Designing a minibinder against DinB

The target is the bacterial damage-inducible protein DinB.

Target sequence: MDHFPDLLRVQYDLARDSRGELLKFCGRLALEEFVLENSAFGRGSVRNLLTHIGNTYLYWIGEVCLGRDMTYAEYNSIPDLMGILRHFDLVDRVMGSFLAESGDLGLREATFQLNGSPGKASFLKIFTHTLSHEFHHKGQILSLCRHLGYIPVDTDIMR

Starting minibinder: SKYSKRGQLYLSKVIELMEEFKETGDESKLNLAKIAYEIFKIQAPGYKEEIKKLKKEIAELDN

Here is the predicted structure of the unmutated complex.
């Protein structure tokens, strides 16, 4: 178990590497396309989906695991990709604090409210949720970009 | 003009993140600066001298 935080750090670094390819690709969108809502794609726009990914990290890691008083971005408060980079800067800092805790991340549990009901989960389950949630929405973003007429670059971890 | 408002904003963001890295040593700032730099190149290909200068500076910070 001495290597457990190191393994989670590797997993986050791999997810972040994939995120970097996605964000660089999103830099090709016109601003109008970046914020253009399409209700067939969950949260409506590339901007909204990226914001939601970040907010989910802030909630589950920052508030639930770390007990911090977090502020979440409203979609319209992030007008462009520069704002998204700032949003993920905060996510990286929060995740860095979480990963700096050693030795017991898999044994620690958090309690929370989910859809009005109390819940309890291990820090490991919560961490796994945030990474898989990001990749779920990355797929939606890439599909939305195809609808906008773009051919997405490869953003897989293996590429 | 080859200089756009979006290009100027991304240029300033790259510089901001690089300076924050220099001040804090926080590797996530350098990672975000590299992403911002690539977006800057896409949005402002006419900023040729700034692109060349930033490429060199980022490589120096990365070592």
């Amino acid at each position: 178990m001495d290597h457990f935080p190191d393994l989670l750090r590797v997993q986050y670094d791999l997810a972040r590497d994939s995120r970097g390819e996605l964000l660089k690709f999103c830099g090709r969108l016109a601003l109008e396309e970046f914020v253009l809502e399409n209700s067939a794609f969950g949260r409506g726009s590339v901007r909204n989906l990226l914001t939601h990914i970040g907010n989910t990290y802030l909630y589950w890691i920052g508030e639930v695991c770390l007990g911090r008083d977090m502020t979440y971005a409203e979609y319209n408060s992030i007008p462009d990709l520069m704002g998204i980079l700032r949003h993920f800067d905060l996510v990286d800092r929060v995740m860095g604090s979480f990963l700096a805790e050693s030795g017991d991340l898999g044994l620690r549990e958090a309690t929370f409210q989910l859809n009005g009901s109390p819940g309890k989960a291990s820090f490991l389950k919560i961490f796994t949720h945030t990474l898989s949630h990001e990749f779920h929405h990355k797929g939606q973003i890439l599909s939305l970009c195809r609808h906008l007429g773009y051919i997405p670059v490869d953003t897989d971890i293996m590429r | 003009s080859k200089y756009s408002k979006r290009g100027q904003l991304y240029l300033s963001k790259v510089i901001e993140l690089m300076e924050e890295f220099k001040e804090t040593g926080d590797e996530s700032k350098l990672n975000l600066a590299k992403i911002a730099y690539e977006i800057f190149k896409i949005q402002a290909p006419g900023y040729k001298e700034e692109i060349k200068k930033l490429k060199k500076e980022i490589a120096e910070l990365d070592n």

Nothing here has been measured in a laboratory: every structure and every effect comes from a computer prediction.

1. We begin with L32R, in the binder's second helix, where leucine rests against target D89. Given this mutation, the model expects greatly diminished binding. It finds no reliable placement for the variant. Arginine might seem a natural partner for aspartate, but this spot probably suits a compact, uncharged side chain better.

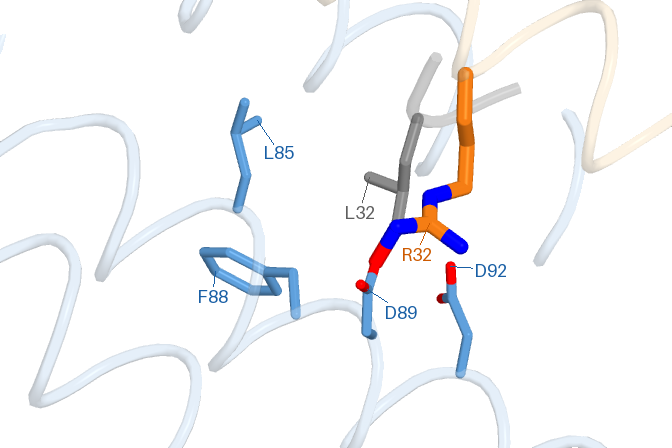
L32R near target L85, F88, D89 and D92, with the old side chain gray, the new one orange and target residues blue. Dashes in these pictures mark polar contacts in a single prediction; the description keeps to bonds found in a majority of the models.

2. S28H changes a serine, one turn earlier in that helix, that lies against target D92. The mutation is predicted to weaken binding sharply. Again the complex cannot be modelled with confidence; a plausible reading is that the ring needs more room than serine leaves.

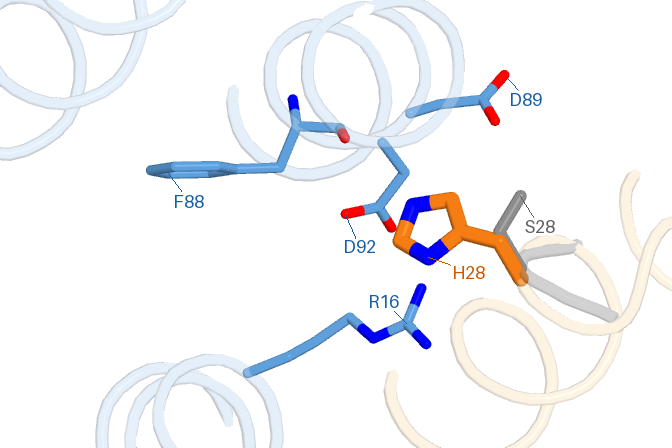
S28H, laid onto the earlier design's pose, near target R16, F88, D89 and D92.

3. M18A shortens a residue in the first helix that has no steady contact with the target. One would expect this variant to bind more tightly than the starting design, and it becomes the parent, the design on which further mutations are made. Alanine makes no steady contact either, so the interface does not explain the gain. Its preference for helices may help the binder's own fold.

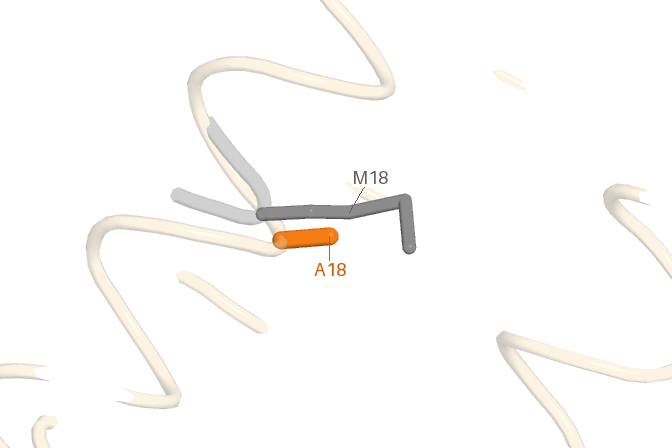
M18A, with no target residue close enough to be drawn.

4. L32E puts an acid in place of the leucine that touches target D89. With this mutation, predicted binding is much diminished. No dependable pose emerges. Repulsion from D89 could contribute, but since arginine also fares badly, the simpler inference is that the position needs leucine's nonpolar surface.

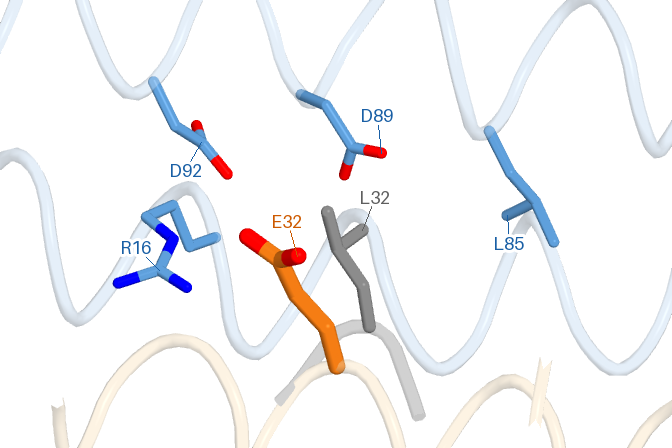
L32E near target R16, L85, D89 and D92.

5. L32R is now made alongside the inherited A18, again replacing the leucine against target D89. In the model, it severely weakens binding. The variant still has no trustworthy placement, so whatever A18 contributes does not appear to offset a charge here.

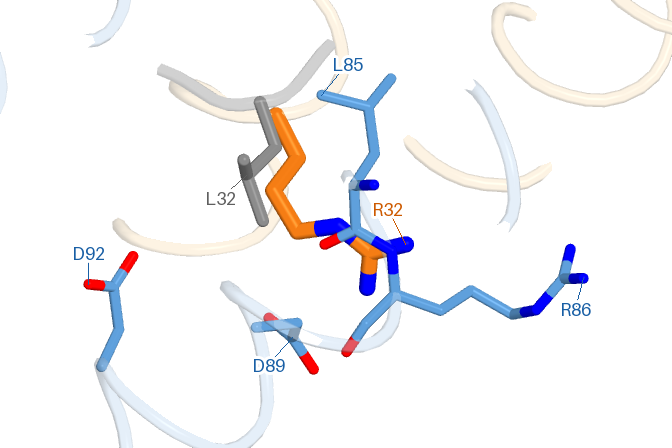
L32R near target L85, R86, D89 and D92.

6. N31Y and I42Y add two aromatic rings to the second helix, where N31 grazes target R16 and I42 leans on target R28. One would expect the variant to bind far more weakly than the parent. Y31 touches target R16 and hydrogen-bonds to the backbone of R16 and G20, while Y42 meets target G27 and R28, hydrogen-bonding to the latter. However, binder Y10 loses its hydrogen bond to the target M82 backbone, and binder S28 leaves target D92. The added bulk may disturb the fit, though neither mutation can be singled out.

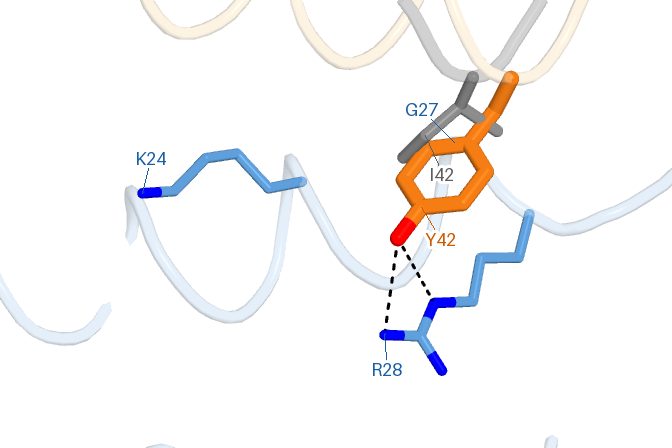
I42Y near target K24, G27 and R28.

7. A36Y enlarges a second-helix alanine that only brushes target L85. Given A36Y, the model expects substantially diminished binding. Tyrosine lies against target L85 and hydrogen-bonds to D89, and binder K13 and I39 gain contacts. Meanwhile, binder L9 and Y10 lose interactions with target L81 and M82. The ring may act as a wedge, shifting the first helix.

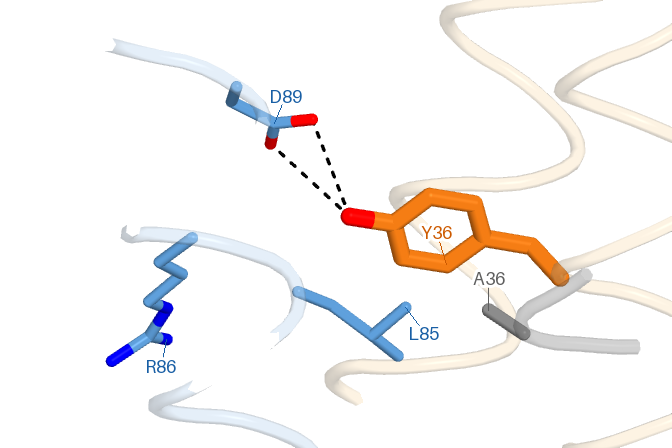
A36Y near target L85, R86 and D89.

8. K13S replaces a first-helix lysine that touches target M82 and carries its positive charge close to target R86. The mutation is predicted to strengthen binding, and the variant becomes the parent. Serine keeps the M82 contact, binder E16 and E20 now form salt bridges with R86, and binder L17 settles against it. Removing the lysine probably relieves repulsion and lets R86 reach the acids. This seems to outweigh the loss of binder L9's contact with target M82, Y10's hydrogen bond to its backbone, and I35's contact with target L23.

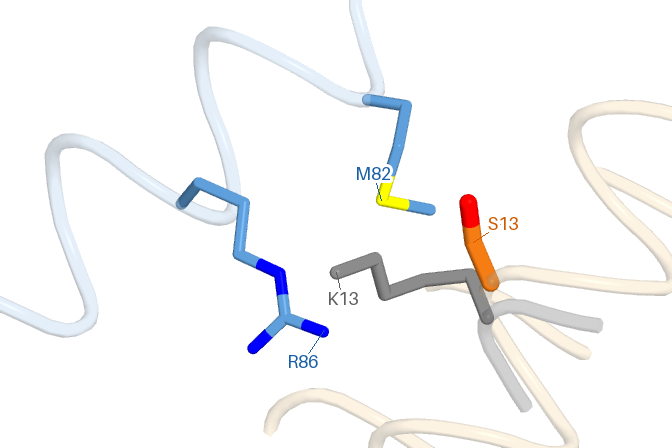
K13S near target M82 and R86.

9. Y10D exchanges the first-helix ring resting on target M82 for a short acid. One would expect much weaker binding than the parent's. Aspartate makes no steady contact, and the pose shifts: binder Q8 reaches target C26, L29 and L31, while binder L17 leaves target R86. The ring's broad surface against methionine likely helps hold this helix in place.

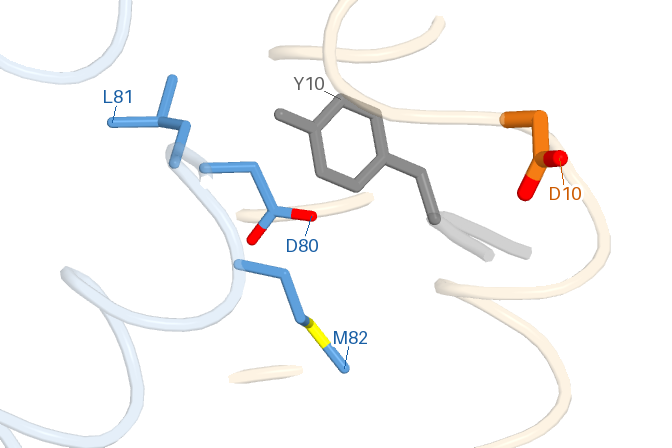
Y10D near target D80, L81 and M82.

10. Q43N shortens a second-helix glutamine that hydrogen-bonds to the backbone of target G27. Here the model expects essentially unaltered binding, and the parent stays. Asparagine makes the same bond, suggesting that the amide matters more than its exact reach.

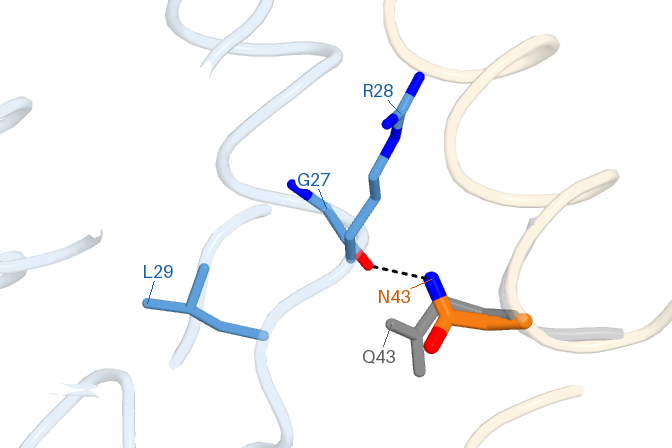
Q43N near target G27, R28 and L29.

11. K29R and I35L are two conservative changes in the second helix. K29 forms a salt bridge with target D89, close to target R86 and R93, and I35 touches target G20 and L85. Together they are predicted to weaken binding markedly. R29 keeps the bridge but sits near target R16 and R93, while L35 touches target L23, K24 and L85. Binder L17, S28 and I39 each lose a contact, although I39 gains target L85. Side-chain shape seems to matter, but either mutation could be responsible.

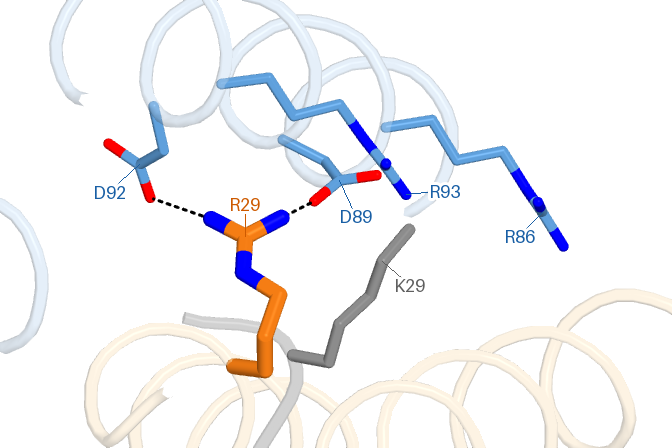
K29R near target R86, D89, D92 and R93.

12. E20I and E38D change one glutamate in each helix. E20 bridges to target R86 while lying near target D89, and E38 rests against target K24. One would expect this variant to bind far less tightly than the parent. D38 gains a salt bridge with K24, but I20 has no steady contact, and binder L17 and S28 part from target R86 and D92. Loosening the hold on R86 is a plausible cause, though the pair does not isolate it.

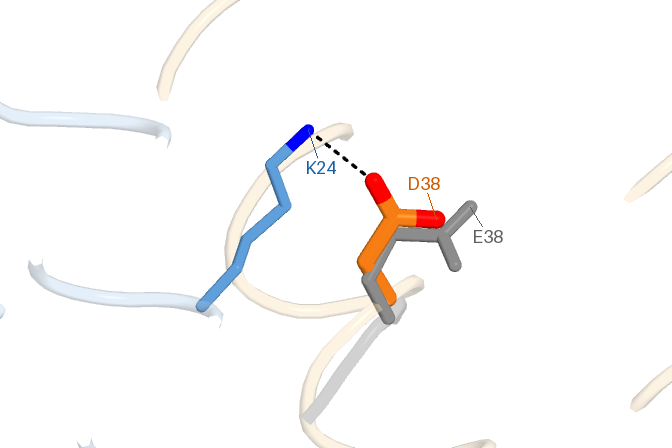
E38D near target K24.

13. A36F and Q43Y replace an alanine that skims target M82 and L85 and the glutamine bonded to the target G27 backbone. Given both, the model expects greatly diminished binding. It cannot place the variant reliably. Crowding at position 36 would agree with step 7, but losing the amide at 43 may also matter.

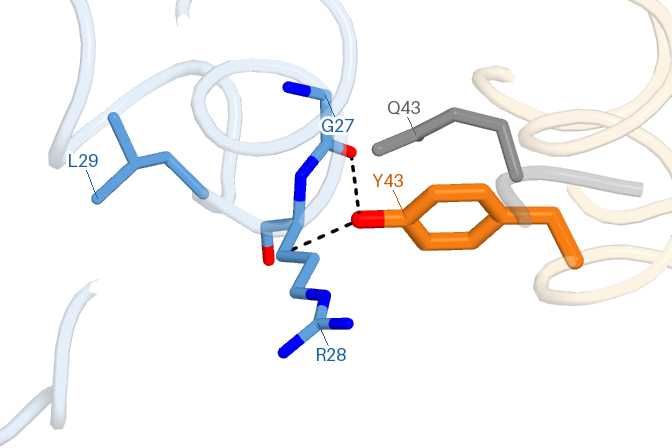
Q43Y near target G27, R28 and L29.

14. R6K and E20H alter the first helix, where R6 touches target L31 and E20 pairs with target R86. The combination weakens predicted binding considerably. K6 hydrogen-bonds to the target L29 backbone, while H20 makes no steady contact and binder L17 again leaves R86. The resemblance to step 12 points toward E20, although it is never changed alone.

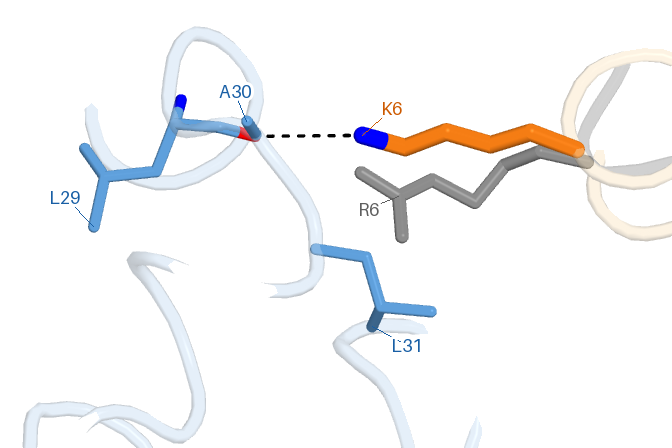
R6K near target L29, A30 and L31.

15. L9R and Q43D change a first-helix leucine in faint contact with target D80 and the glutamine that reaches the target G27 backbone. One would expect binding far weaker than the parent's. R9 forms a salt bridge with D80, but D43 has no steady contact. Unlike an amide, a charged carboxylate cannot donate a hydrogen bond to a backbone carbonyl, which may explain the decline, though R9 could share in it.

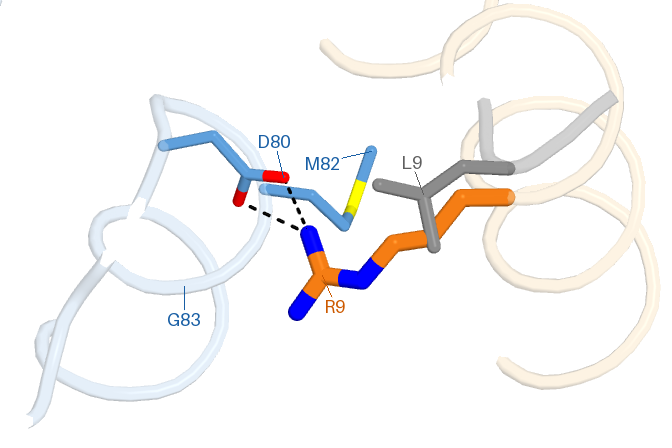
L9R near target D80, M82 and G83.

16. R6Q removes the charge from the binder residue lying against target L31. With this mutation, the model expects about the same binding, so the parent is retained. Glutamine only grazes L31, suggesting that this contact contributes little. That adds indirect support for E20H as the costly change in step 14.

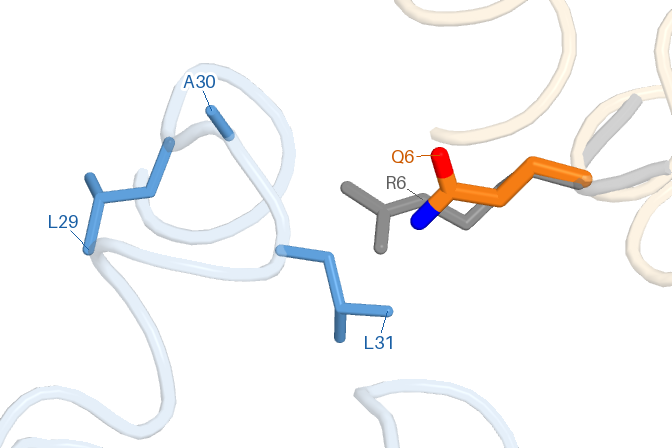
R6Q near target L29, A30 and L31.

17. K29E reverses the charge of the lysine that bridges to target D89 between the like charges of target R86 and R93. It is predicted to weaken binding drastically. Glutamate gains a salt bridge with R93 but remains against D89, now acid against acid. Matching that immediate neighbor appears to count for more than satisfying the nearby arginine.

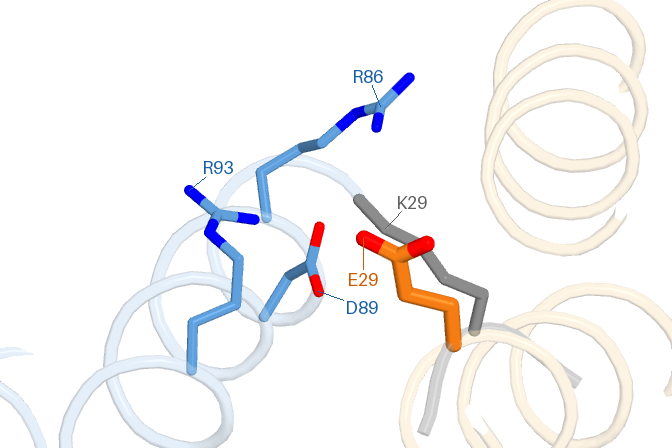
K29E near target R86, D89 and R93.

18. G7H and T24S change two first-helix residues, neither in steady contact with the target. One would expect the variant to bind more tightly than the parent, and both mutations are kept. Neither new side chain engages the target steadily, although binder Y10 gains a contact with target D80. Replacing a flexible glycine might steady the helix, but the contacts do not settle the cause or divide the credit.

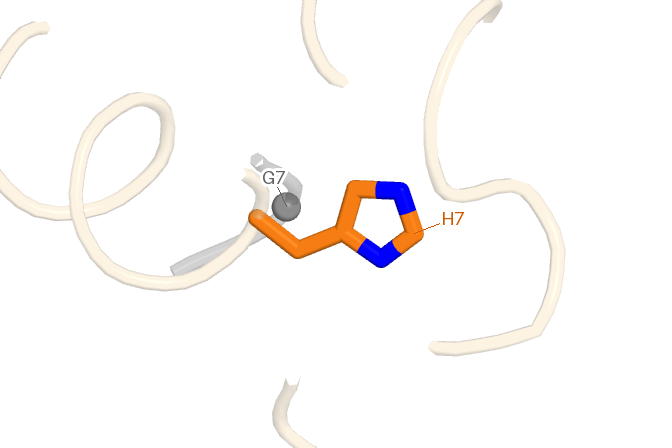
G7H, with no target residue close enough to be drawn.

The best design overall carries G7H, K13S, M18A and T24S. Its modelled interface is confident, and its predicted binding is far better than that of the starting design.

Final minibinder: SKYSKRHQLYLSSVIELAEEFKESGDESKLNLAKIAYEIFKIQAPGYKEEIKKLKKEIAELDN

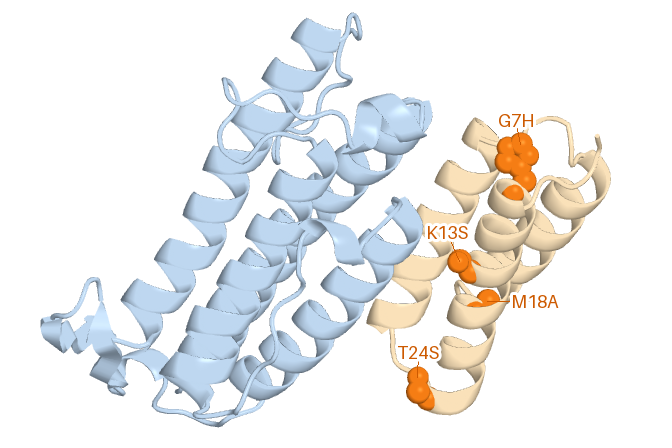
The final complex, with the target pale blue, the binder pale orange and side chains that differ from the start as orange spheres.

What does DinB want from a binder? Along the first helix, the predictions favor a broad ring at position 10 against target M82 and a small, neutral residue at 13. With serine there, binder E16, L17 and E20 gather around target R86. Position 6 tolerates glutamine in place of arginine.

Along the second helix, they favor small residues at 28, beside target D92, and at 36, beside target M82, with lysine at 29 and nonpolar leucine at 32 against target D89. Position 43 suits an amide, either glutamine or asparagine, directed at the target G27 backbone. Binder I35, I39 and I42 supply nonpolar contacts around target G20, G27, R28, L81, M82 and L85, and binder D26 pairs with target R93, although none of these is tested alone.

The predictions argue against either charge at 32, an acid at 10 or 29, lysine at 13, and rings at 28 or 36. They also caution against adding a salt bridge or hydrogen bond at the expense of the existing fit, since several variants gain such a bond and still have much weaker predicted binding.